The target is general transcription and DNA repair factor IIH subunit TFB5, from Dothideomycetidae.

Target sequence: MPRAVAGVLVECDPSIKAILIKIDTEHNHDFIVEDIDDEHVLVKNMKQDELKRLLKEALKDTVKEPEEGSESD

Starting antibody Fv, numbered sequentially along each chain: VH: QVQLVQSGAEVKKPGASVKVSCKGSGYNTYQLSIHWVRQAPGQRLEWIGEIDPQLGEIKYNQKFKGRVTLTVDISASTAYMELSSLRSEDTAVYYCARQKQWSINTFDIWGQGTLVTVSS VL: DVVMTQSPLSLPVTPGEPASISCRSSQSLLNKLGNQLLNWYLQKPGQSPQLLIYGASKRASGVPDRFSGSGSGTDFTLKISRVEAEDVGVYYCMQGLQLPLTFGQGTKVEIK

Predicted complex (target, then binder):
């Protein structure tokens, strides 16, 4: 029996969900187990951290910064 | 139960520094950013900055001109905000707040607040 | 910085009656991906803020359906269909589009 893929329920507004679905499509459906409704998707538990990172990259230009100056410590 | 618990009130003199802690529990503290927000008496809420423990990214409100340092101790599930060169106008209640998962700049859980009083 | 302006700043209410709070931003809060980056928080007396509404119109978990948010672009409204005594406190709007993140002045809702 193959290992069952654990899912975590993601609740987000439809605009965020659309981005998650786009990311999933671009990555050979590696992230989303089930598209549930307009505000919910089930995401593979072991993949949620990478999906979070990809979402942050996709949203990079949607939060404006006064200059490139976010400091990393 | 998800919660953020902050360190206790502080009284400081001008020119000193303060370090406020924010311990998270009831969720995976590595996965979600912590924001810091303050409220001076009679003033609106003011955003200080954000630290993402997973990605190591830190963003600051430029108003504080390098006076603020955000850090996290992942093993202790604790975020810290240090504010240096304190002035009387830094007297405020300082809050930490957790960013809601799968959201943009949305704060779903807040700490109880830490009063920092700066007086000569 | 994006300036957030609330009105009214003080809102005395009678329990059971509706209440409405306006928030206006100095620039559109709609990002390129269609998100309305406007949140509402309530700070009850003696408490830290709590999230009520995010994305302009989405109720946070546990928030009663008497609270609703609407608006787009630069003009946003929070409505309470029937005010209850537990709804007193200061309501803040916040924009999430541009750093620094900025809040409105607050609207103090109190029982008259």
């Amino acid at each position: 029996m193959p290992r069952a893929v654990a899912g975590v329920l993601v609740e987000c507004d439809p605009s965020i969900k659309a981005i998650l679905i786009k990311i999933d499509t671009e990555h050979n459906h590696d992230f989303i187990v089930e598209d549930i409704d307009d505000e919910h998707v089930l995401v593979k538990n072991m993949k949620q951290d990478e999906l979070k990172r990809l979402l942050k990259e996709a949203l990079k230009d949607t939060v404006k910064e006064p200059e490139e100056g976010s400091e990393s410590d | 139960q998800v919660q953020l618990v902050q360190s206790g009130a502080e009284v400081k003199k001008p020119g000193a520094s303060v370090k406020v802690s924010c311990k998270g529990s009831g969720y995976n503290t590595y996965q979600l950013s912590i924001h810091w927000v303050r409220q001076a008496p009679g003033q609106r809420l003011e955003w200080i900055g954000e630290i993402d423990p997973q990605l190591g990214e830190i963003k600051y409100n430029q108003k504080f001109k390098g006076r603020v340092t955000l850090t996290v101790d992942i093993s202790a599930s604790t975020a810290y905000m240090e504010l240096s060169s304190l002035r009387s106008e830094d007297t405020a209640v300082y809050y930490c707040a957790r960013q809601k998962q799968w959201s943009i700049n949305t704060f779903d859980i807040w700490g109880q607040g830490t009063l920092v009083t700066v007086s000569s | 910085d994006v300036v957030m302006t609330q009105s009214p700043l003080s809102l005395p209410v009678t329990p059971g009656e509706p209440a409405s709070i306006s928030c206006r931003s100095s620039q559109s809060l709609l990002n390129k991906l269609g998100n309305q980056l406007l949140n509402w928080y309530l700070q009850k007396p003696g408490q830290s803020p709590q999230l009520l509404i995010y994305g302009a119109s989405k109720r946070a978990s546990g928030v009663p359906d008497r609270f609703s948010g609407s608006g787009s672009g630069t003009d946003f409204t929070l409505k309470i269909s029937r005010v209850e005594a537990e709804d007193v406190g200061v309501y803040y709007c916040m924009q999430g589009l541009q750093l620094p993140l900025t809040f409105g002045q607050g609207t103090k809702v109190e029982i008259k």

Every structure and outcome here comes from a computed prediction of the interface, and no affinity has been measured.

The first candidate carries light-chain Gly34→Asp and is predicted to bind about as well as the start, which remains the working design. The glycine, in CDR-L1, makes a backbone hydrogen bond to target Ser15, whereas aspartate has no lasting contact. Heavy-chain Glu57 also loses its salt bridge to target Lys56, so neither link appears essential.

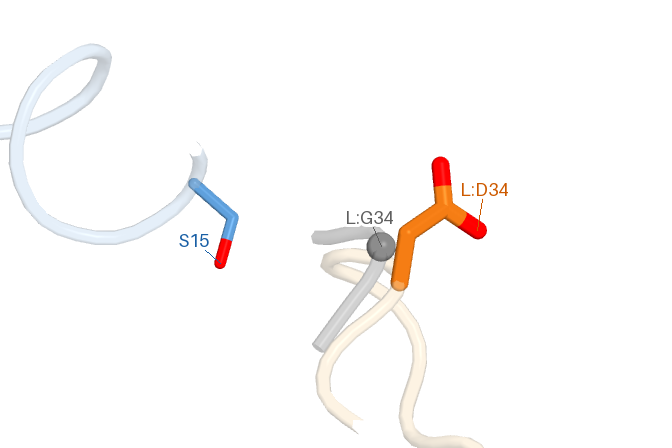
Light-chain Gly34→Asp beside target Ser15, with the old residue in gray, the new one in orange and the target in blue. Each close-up shows one of several predicted models, with close polar atoms joined by dashes; the text counts only contacts that most of the models share.

With light-chain Gln98→Ile, computed binding stays level. Both side chains rest against target Lys64 from CDR-L3. Lysine has a long hydrocarbon stem beneath its charge, which may be why a polar amide and a branched nonpolar group make equally acceptable neighbors.

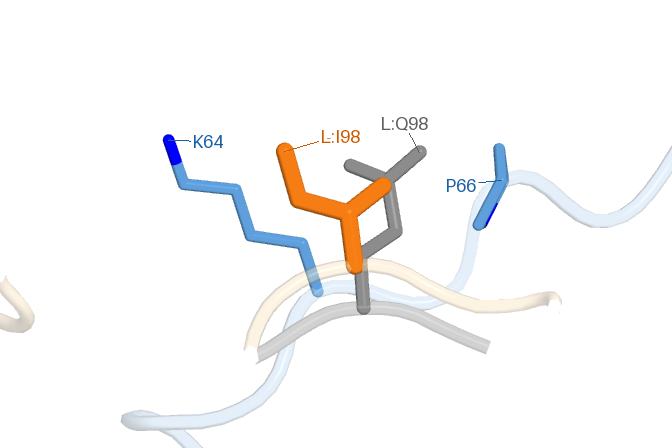
Light-chain Gln98→Ile with target Lys64 and Pro66.

Heavy-chain Glu50→Asp is expected neither to help nor to hurt. This CDR-H2 glutamate only grazes target Lys56, and aspartate, with the same charge on a shorter arm, has no stable partner. The salt bridge between heavy-chain Lys59 and target Glu65 disappears too, at no evident cost.

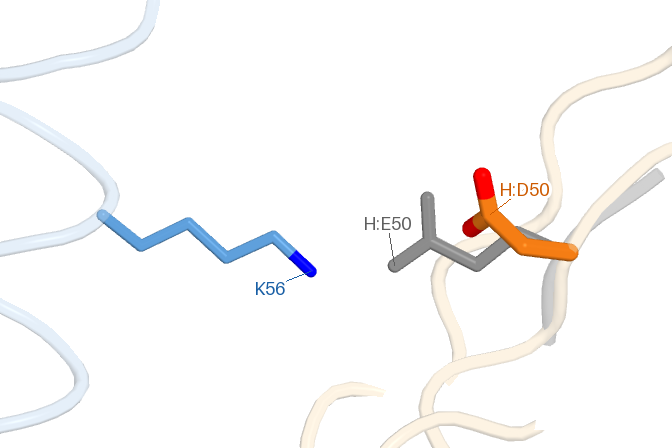
Heavy-chain Glu50→Asp with target Lys56.

Light-chain Gln27→Val leaves predicted binding much as it was. The glutamine sits in CDR-L1 at the fringe of the interface, brushing target Lys64. The shorter, nonpolar valine gives up that contact, which probably contributes little to begin with.

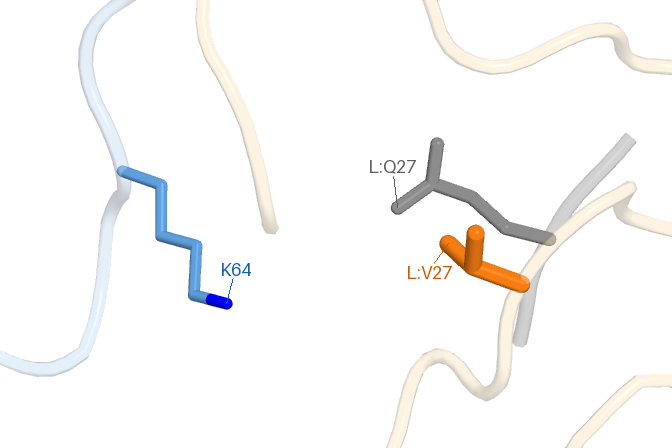
Light-chain Gln27→Val with target Lys64.

The next candidate combines light-chain Leu33→Gly and Tyr54→Thr, and is expected to be a comparable binder. In CDR-L1, the leucine lies against target Ile19 and Thr62, while glycine, lacking a side chain, only skims target Ser15. Light-chain position 54 is in the framework and has no consistent target contact with either residue. The contacts do not explain why removing the leucine is tolerated.

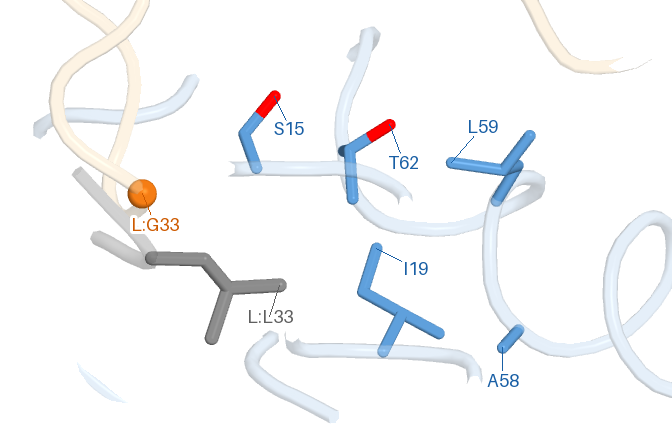
Light-chain Leu33→Gly with target Ser15, Ile19, Ala58, Leu59 and Thr62.

For light-chain Leu97→Phe, the prediction is essentially unchanged binding. This CDR-L3 residue hydrogen-bonds to target Lys64 backbone to backbone, an interaction that needs no particular side chain. Phenylalanine preserves the bond and adds some packing against the same lysine, without a detectable benefit.

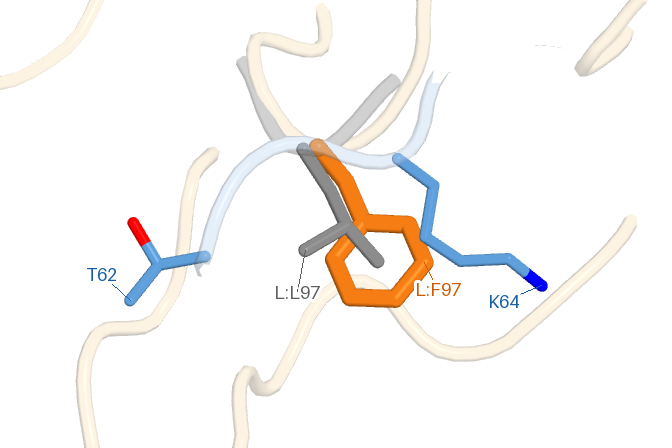
Light-chain Leu97→Phe with target Thr62 and Lys64.

Light-chain Leu33→Ser makes little difference to computed binding. The leucine's packing against target Ile19 and Thr62 dwindles to glancing contacts with those residues and target Ser15. Meanwhile, light-chain Asn31 gains a hydrogen bond to target Thr62, and heavy-chain Glu57 switches its salt bridge from target Lys56 to Lys60. Together with the glycine variant, this suggests that light-chain position 33 does not need hydrophobic bulk.

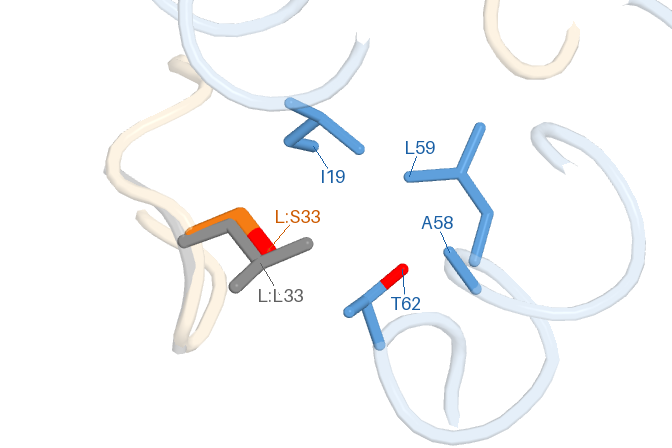
Light-chain Leu33→Ser with target Ile19, Ala58, Leu59 and Thr62.

A candidate with heavy-chain Gln101→Met is predicted to match the working design. The CDR-H3 glutamine makes faint contact with target Glu11 and Gln48, and methionine retains only the latter. A nonpolar side chain generally pays off when it becomes buried, and this one seems to find little to cover.

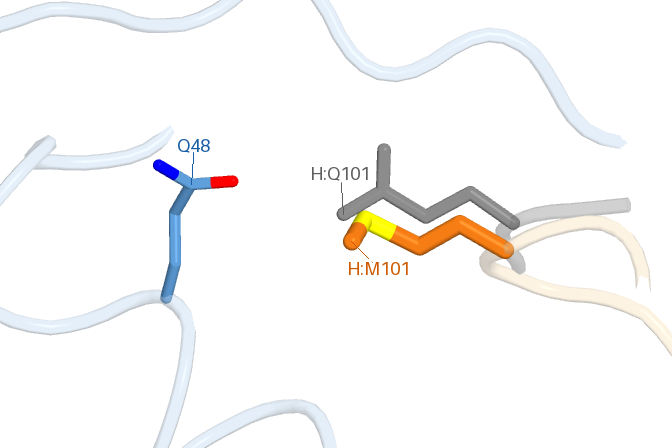
Heavy-chain Gln101→Met with target Gln48.

When light-chain Asn31→Asp and Leu99→Phe are made together, computed binding holds steady. The aspartate leans on target Thr62 just as the asparagine does. In CDR-L3, phenylalanine keeps the backbone hydrogen bond to target Lys64 and the contacts with target Val63 and Glu65, and also reaches Pro66. The heavy chain gains some packing but loses polar links to target Asp49 and Lys56, so the changes may offset one another.

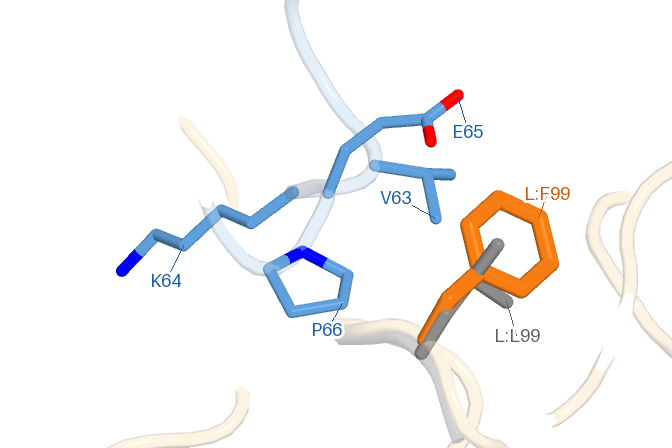
Light-chain Leu99→Phe with target Val63, Lys64, Glu65 and Pro66.

The candidate with heavy-chain Asn28→Asp is predicted to bind more tightly and becomes the working design. Neither residue at this CDR-H1 position contacts the target consistently, so direct contacts do not explain the gain. Elsewhere, heavy-chain Gln54 trades a hydrogen bond to target Asp49 for one to Lys56, heavy-chain Glu57 loses its salt bridge to that lysine, and light-chain Asn35 settles against target Ser15. The new charge might act through loop shape or longer-range electrostatics.

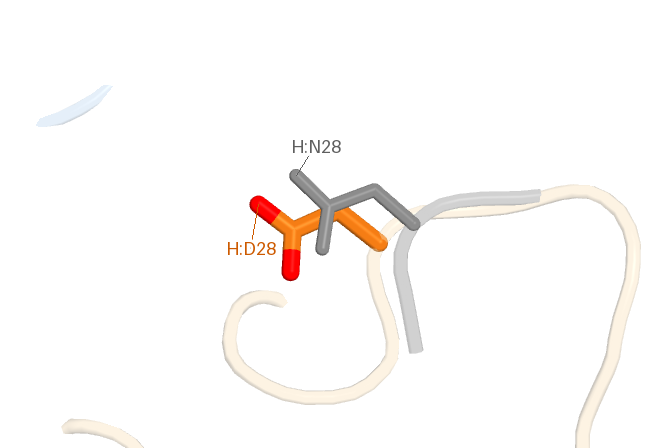
Heavy-chain Asn28→Asp, with no target residue near enough to draw.

With heavy-chain Thr106→Ile and light-chain Leu97→Ile added, computed binding goes up, and both mutations join the working design. Heavy-chain position 106, in CDR-H3, has no lasting target contact before or after. Light-chain Ile97 keeps the backbone bond to target Lys64 but sheds the leucine's packing there. Heavy-chain Gln31 gains a hydrogen bond and packing with target Lys52, although CDR-L1 loses contacts with target Ser15 and Thr62, and heavy-chain Asp28 approaches the like-charged target Asp49. An indirect effect on the loops is plausible, but neither mutation can be credited alone.

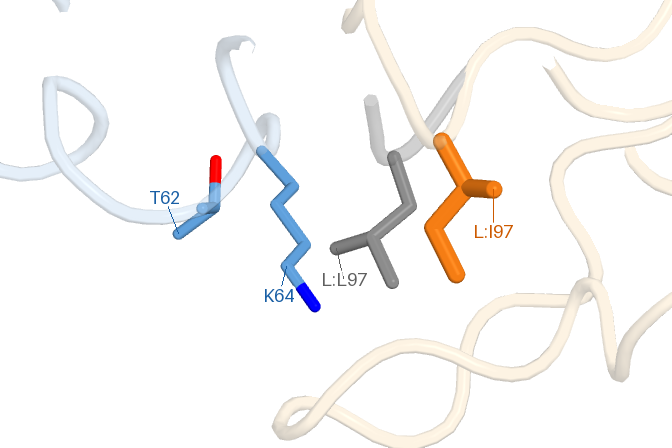
Light-chain Leu97→Ile with target Thr62 and Lys64.

Heavy-chain Asn105→Tyr is expected to hurt, so the asparagine stays. It only brushes target Val63 from CDR-H3, whereas tyrosine presses against that valine. Other contacts rearrange: heavy-chain Gln31 loses its packing with target Asp49 and now bonds to target Lys52 through its backbone, while heavy-chain Asp52 gains a salt bridge to that lysine. The large ring may disturb the fit of neighboring loops, though the contacts show no clear cause.

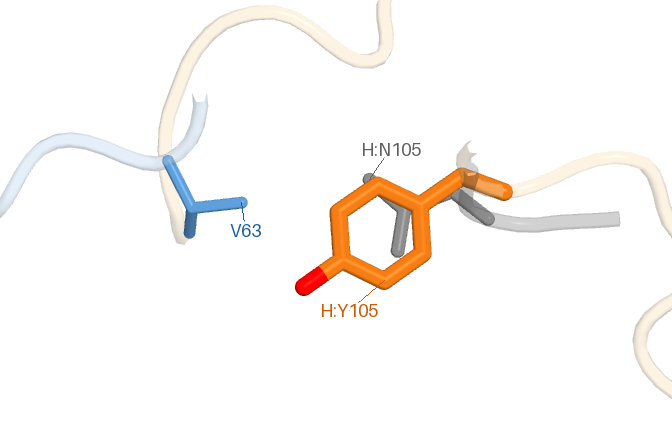
Heavy-chain Asn105→Tyr with target Val63.

The candidate carrying heavy-chain Ser103→Ile is expected to be a stronger binder and takes over as the working design. Serine at this CDR-H3 position has no stable partner, while isoleucine lies along a target helix against Leu55, Lys56 and Leu59, where the leucines and the lysine stem suit a nonpolar group. The binding pose also shifts: heavy-chain Tyr30 engages target Gln48 and Asp49, heavy-chain Gln31 releases Asp49, and heavy-chain Asp28 is no longer close to that like charge. The gain could reflect the new packing, the removal of serine or the repositioning, and this comparison cannot separate them.

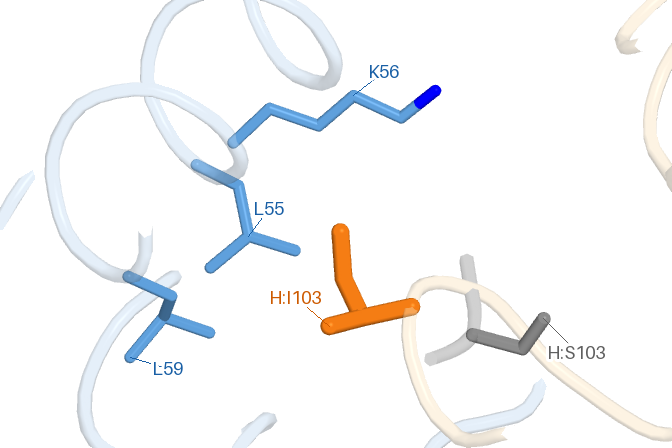
Heavy-chain Ser103→Ile with target Leu55, Lys56 and Leu59.

Light-chain Asn35→Leu produces no appreciable change in predicted binding. The CDR-L1 asparagine hydrogen-bonds to target Ser15, which a leucine side chain cannot do, and the leucine rests against target Asp13 instead. Heavy-chain Trp102 gains a backbone bond to target Glu11, but CDR-H3 loses packing with target Ile16 and Leu20. The exchange appears roughly even.

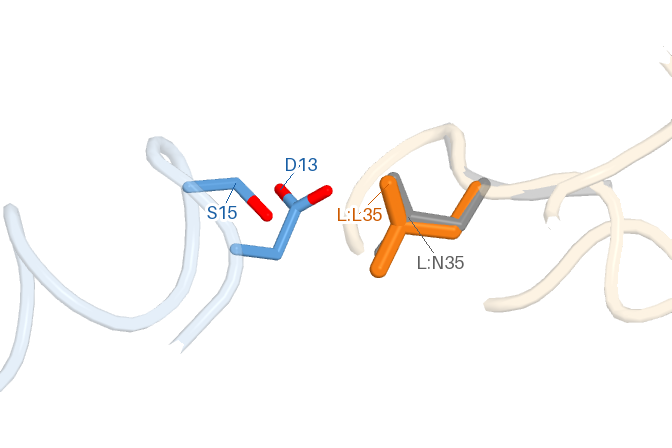
Light-chain Asn35→Leu with target Asp13 and Ser15.

After heavy-chain Lys59→Arg, computed binding is about the same. Either CDR-H2 residue lies alongside target Glu65 and forms a salt bridge with it, so this site seems to accept both shapes of positive charge. An added contact between light-chain Lys32 and target Asp61 brings no evident advantage.

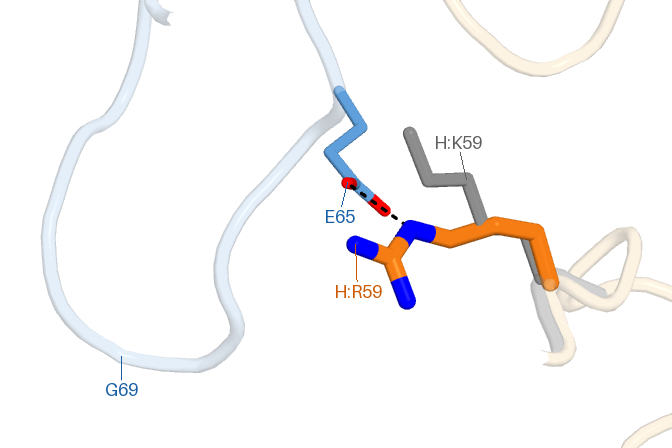
Heavy-chain Lys59→Arg with target Glu65 and Gly69.

Pairing heavy-chain Lys100→Arg with light-chain Asn35→Leu is expected to be neutral. The CDR-H3 lysine forms a salt bridge with target Glu11, and arginine's broader charged head reaches target Glu39 as well. The leucine forfeits the hydrogen bond to target Ser15, merely skimming it and target Asp13. Since that mutation is also neutral alone, the extra salt bridge probably adds little, as is common for charge pairs that compete with water.

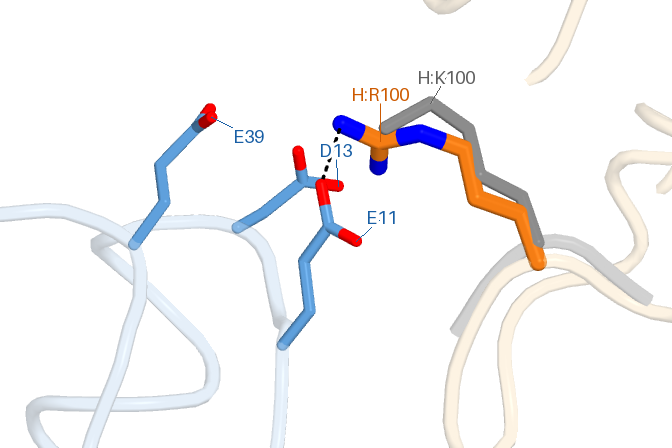
Heavy-chain Lys100→Arg with target Glu11, Asp13 and Glu39.

A candidate with heavy-chain Leu32→His and Ile103→Gly is predicted to bind on a par with the working design. Heavy-chain position 32, in CDR-H1, has no persistent target contact either way. Glycine gives up the isoleucine's packing against target Leu55, Lys56 and Leu59, leaving only light contact with target Ile16 and Leu59. That packing therefore seems an incomplete explanation for isoleucine's advantage over serine. Glycine may permit a similarly favorable loop shape, or histidine may compensate indirectly.

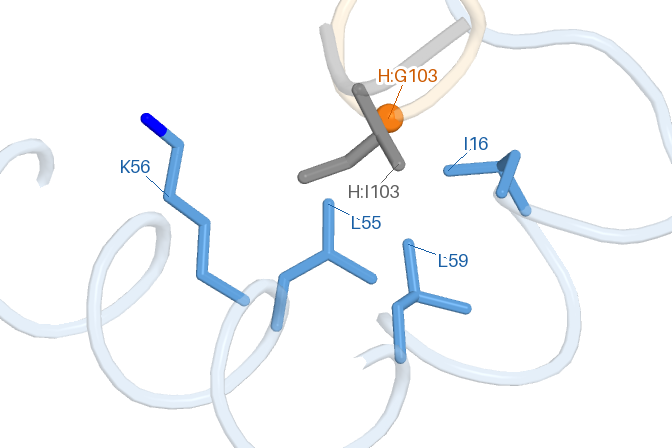
Heavy-chain Ile103→Gly with target Ile16, Leu55, Lys56 and Leu59.

With light-chain Asn35→Ala, computed binding scarcely moves. Alanine's methyl group cannot replace the hydrogen bond to target Ser15 and finds no other partner. Contacts around target Lys56 also reshuffle, with heavy-chain Asp52 losing its salt bridge and heavy-chain Glu57 packing there instead of Leu55. As with the leucine variants, the bond to target Ser15 looks dispensable.

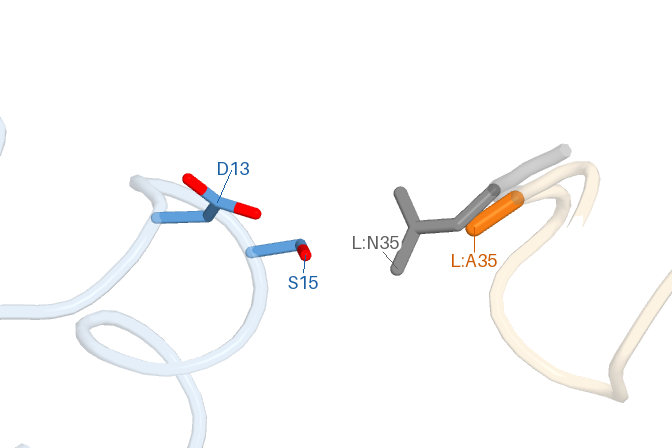
Light-chain Asn35→Ala with target Asp13 and Ser15.

The best design overall carries heavy-chain Asn28→Asp, Ser103→Ile and Thr106→Ile together with light-chain Leu97→Ile. It is predicted to bind far more tightly than the start, and its interface is modelled with confidence.

Its sequence: VH: QVQLVQSGAEVKKPGASVKVSCKGSGYDTYQLSIHWVRQAPGQRLEWIGEIDPQLGEIKYNQKFKGRVTLTVDISASTAYMELSSLRSEDTAVYYCARQKQWIINIFDIWGQGTLVTVSS VL: DVVMTQSPLSLPVTPGEPASISCRSSQSLLNKLGNQLLNWYLQKPGQSPQLLIYGASKRASGVPDRFSGSGSGTDFTLKISRVEAEDVGVYYCMQGIQLPLTFGQGTKVEIK

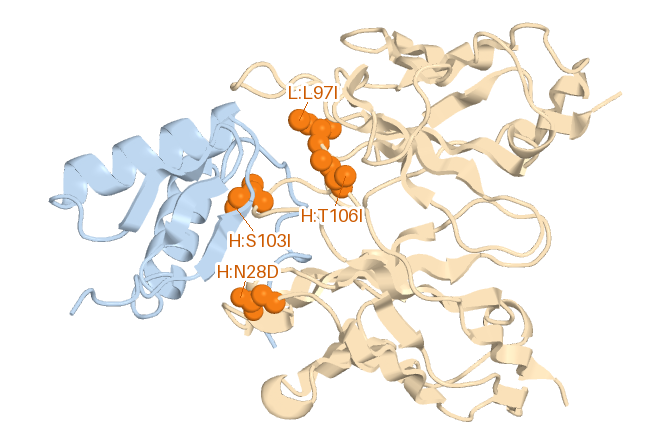
The whole final complex, with the target in pale blue, the binder in pale orange and the side chains that differ from the start as orange spheres.

For this target, the predictions favor a nonpolar CDR-H3 center surrounded by polar and charged contacts. Heavy-chain Trp102 sits among target Val10, Leu20, Leu51, Lys52 and Leu55, with heavy-chain Ile103 along the helix bearing target Leu59 and heavy-chain Ile104 against target Ile16. Heavy-chain Asp52 and Glu57 supply negative charge for the patch formed by target Lys52 and Lys56, and heavy-chain Tyr30, Gln31 and Gln54 supply hydrogen bonds around target Gln48, Asp49 and Lys52. Of these binder positions only 103 is varied, so the roles of the others rest on modelled contacts alone.

Lysine or arginine suits heavy-chain positions 59 and 100, opposite target Glu65 and Glu11 respectively. Light-chain positions 97 to 99 hold the target loop around Lys64 through backbone hydrogen bonds and packing, and accept several side chains, while light-chain positions 33 to 35 appear permissive.

The predictions also favor keeping heavy-chain Asp28 and the pairing of heavy-chain Ile106 with light-chain Ile97, although direct contacts do not account for their benefit. They argue against serine at heavy-chain position 103, where isoleucine is preferred and glycine is tolerated alongside heavy-chain His32, and against tyrosine in place of the smaller asparagine at heavy-chain position 105.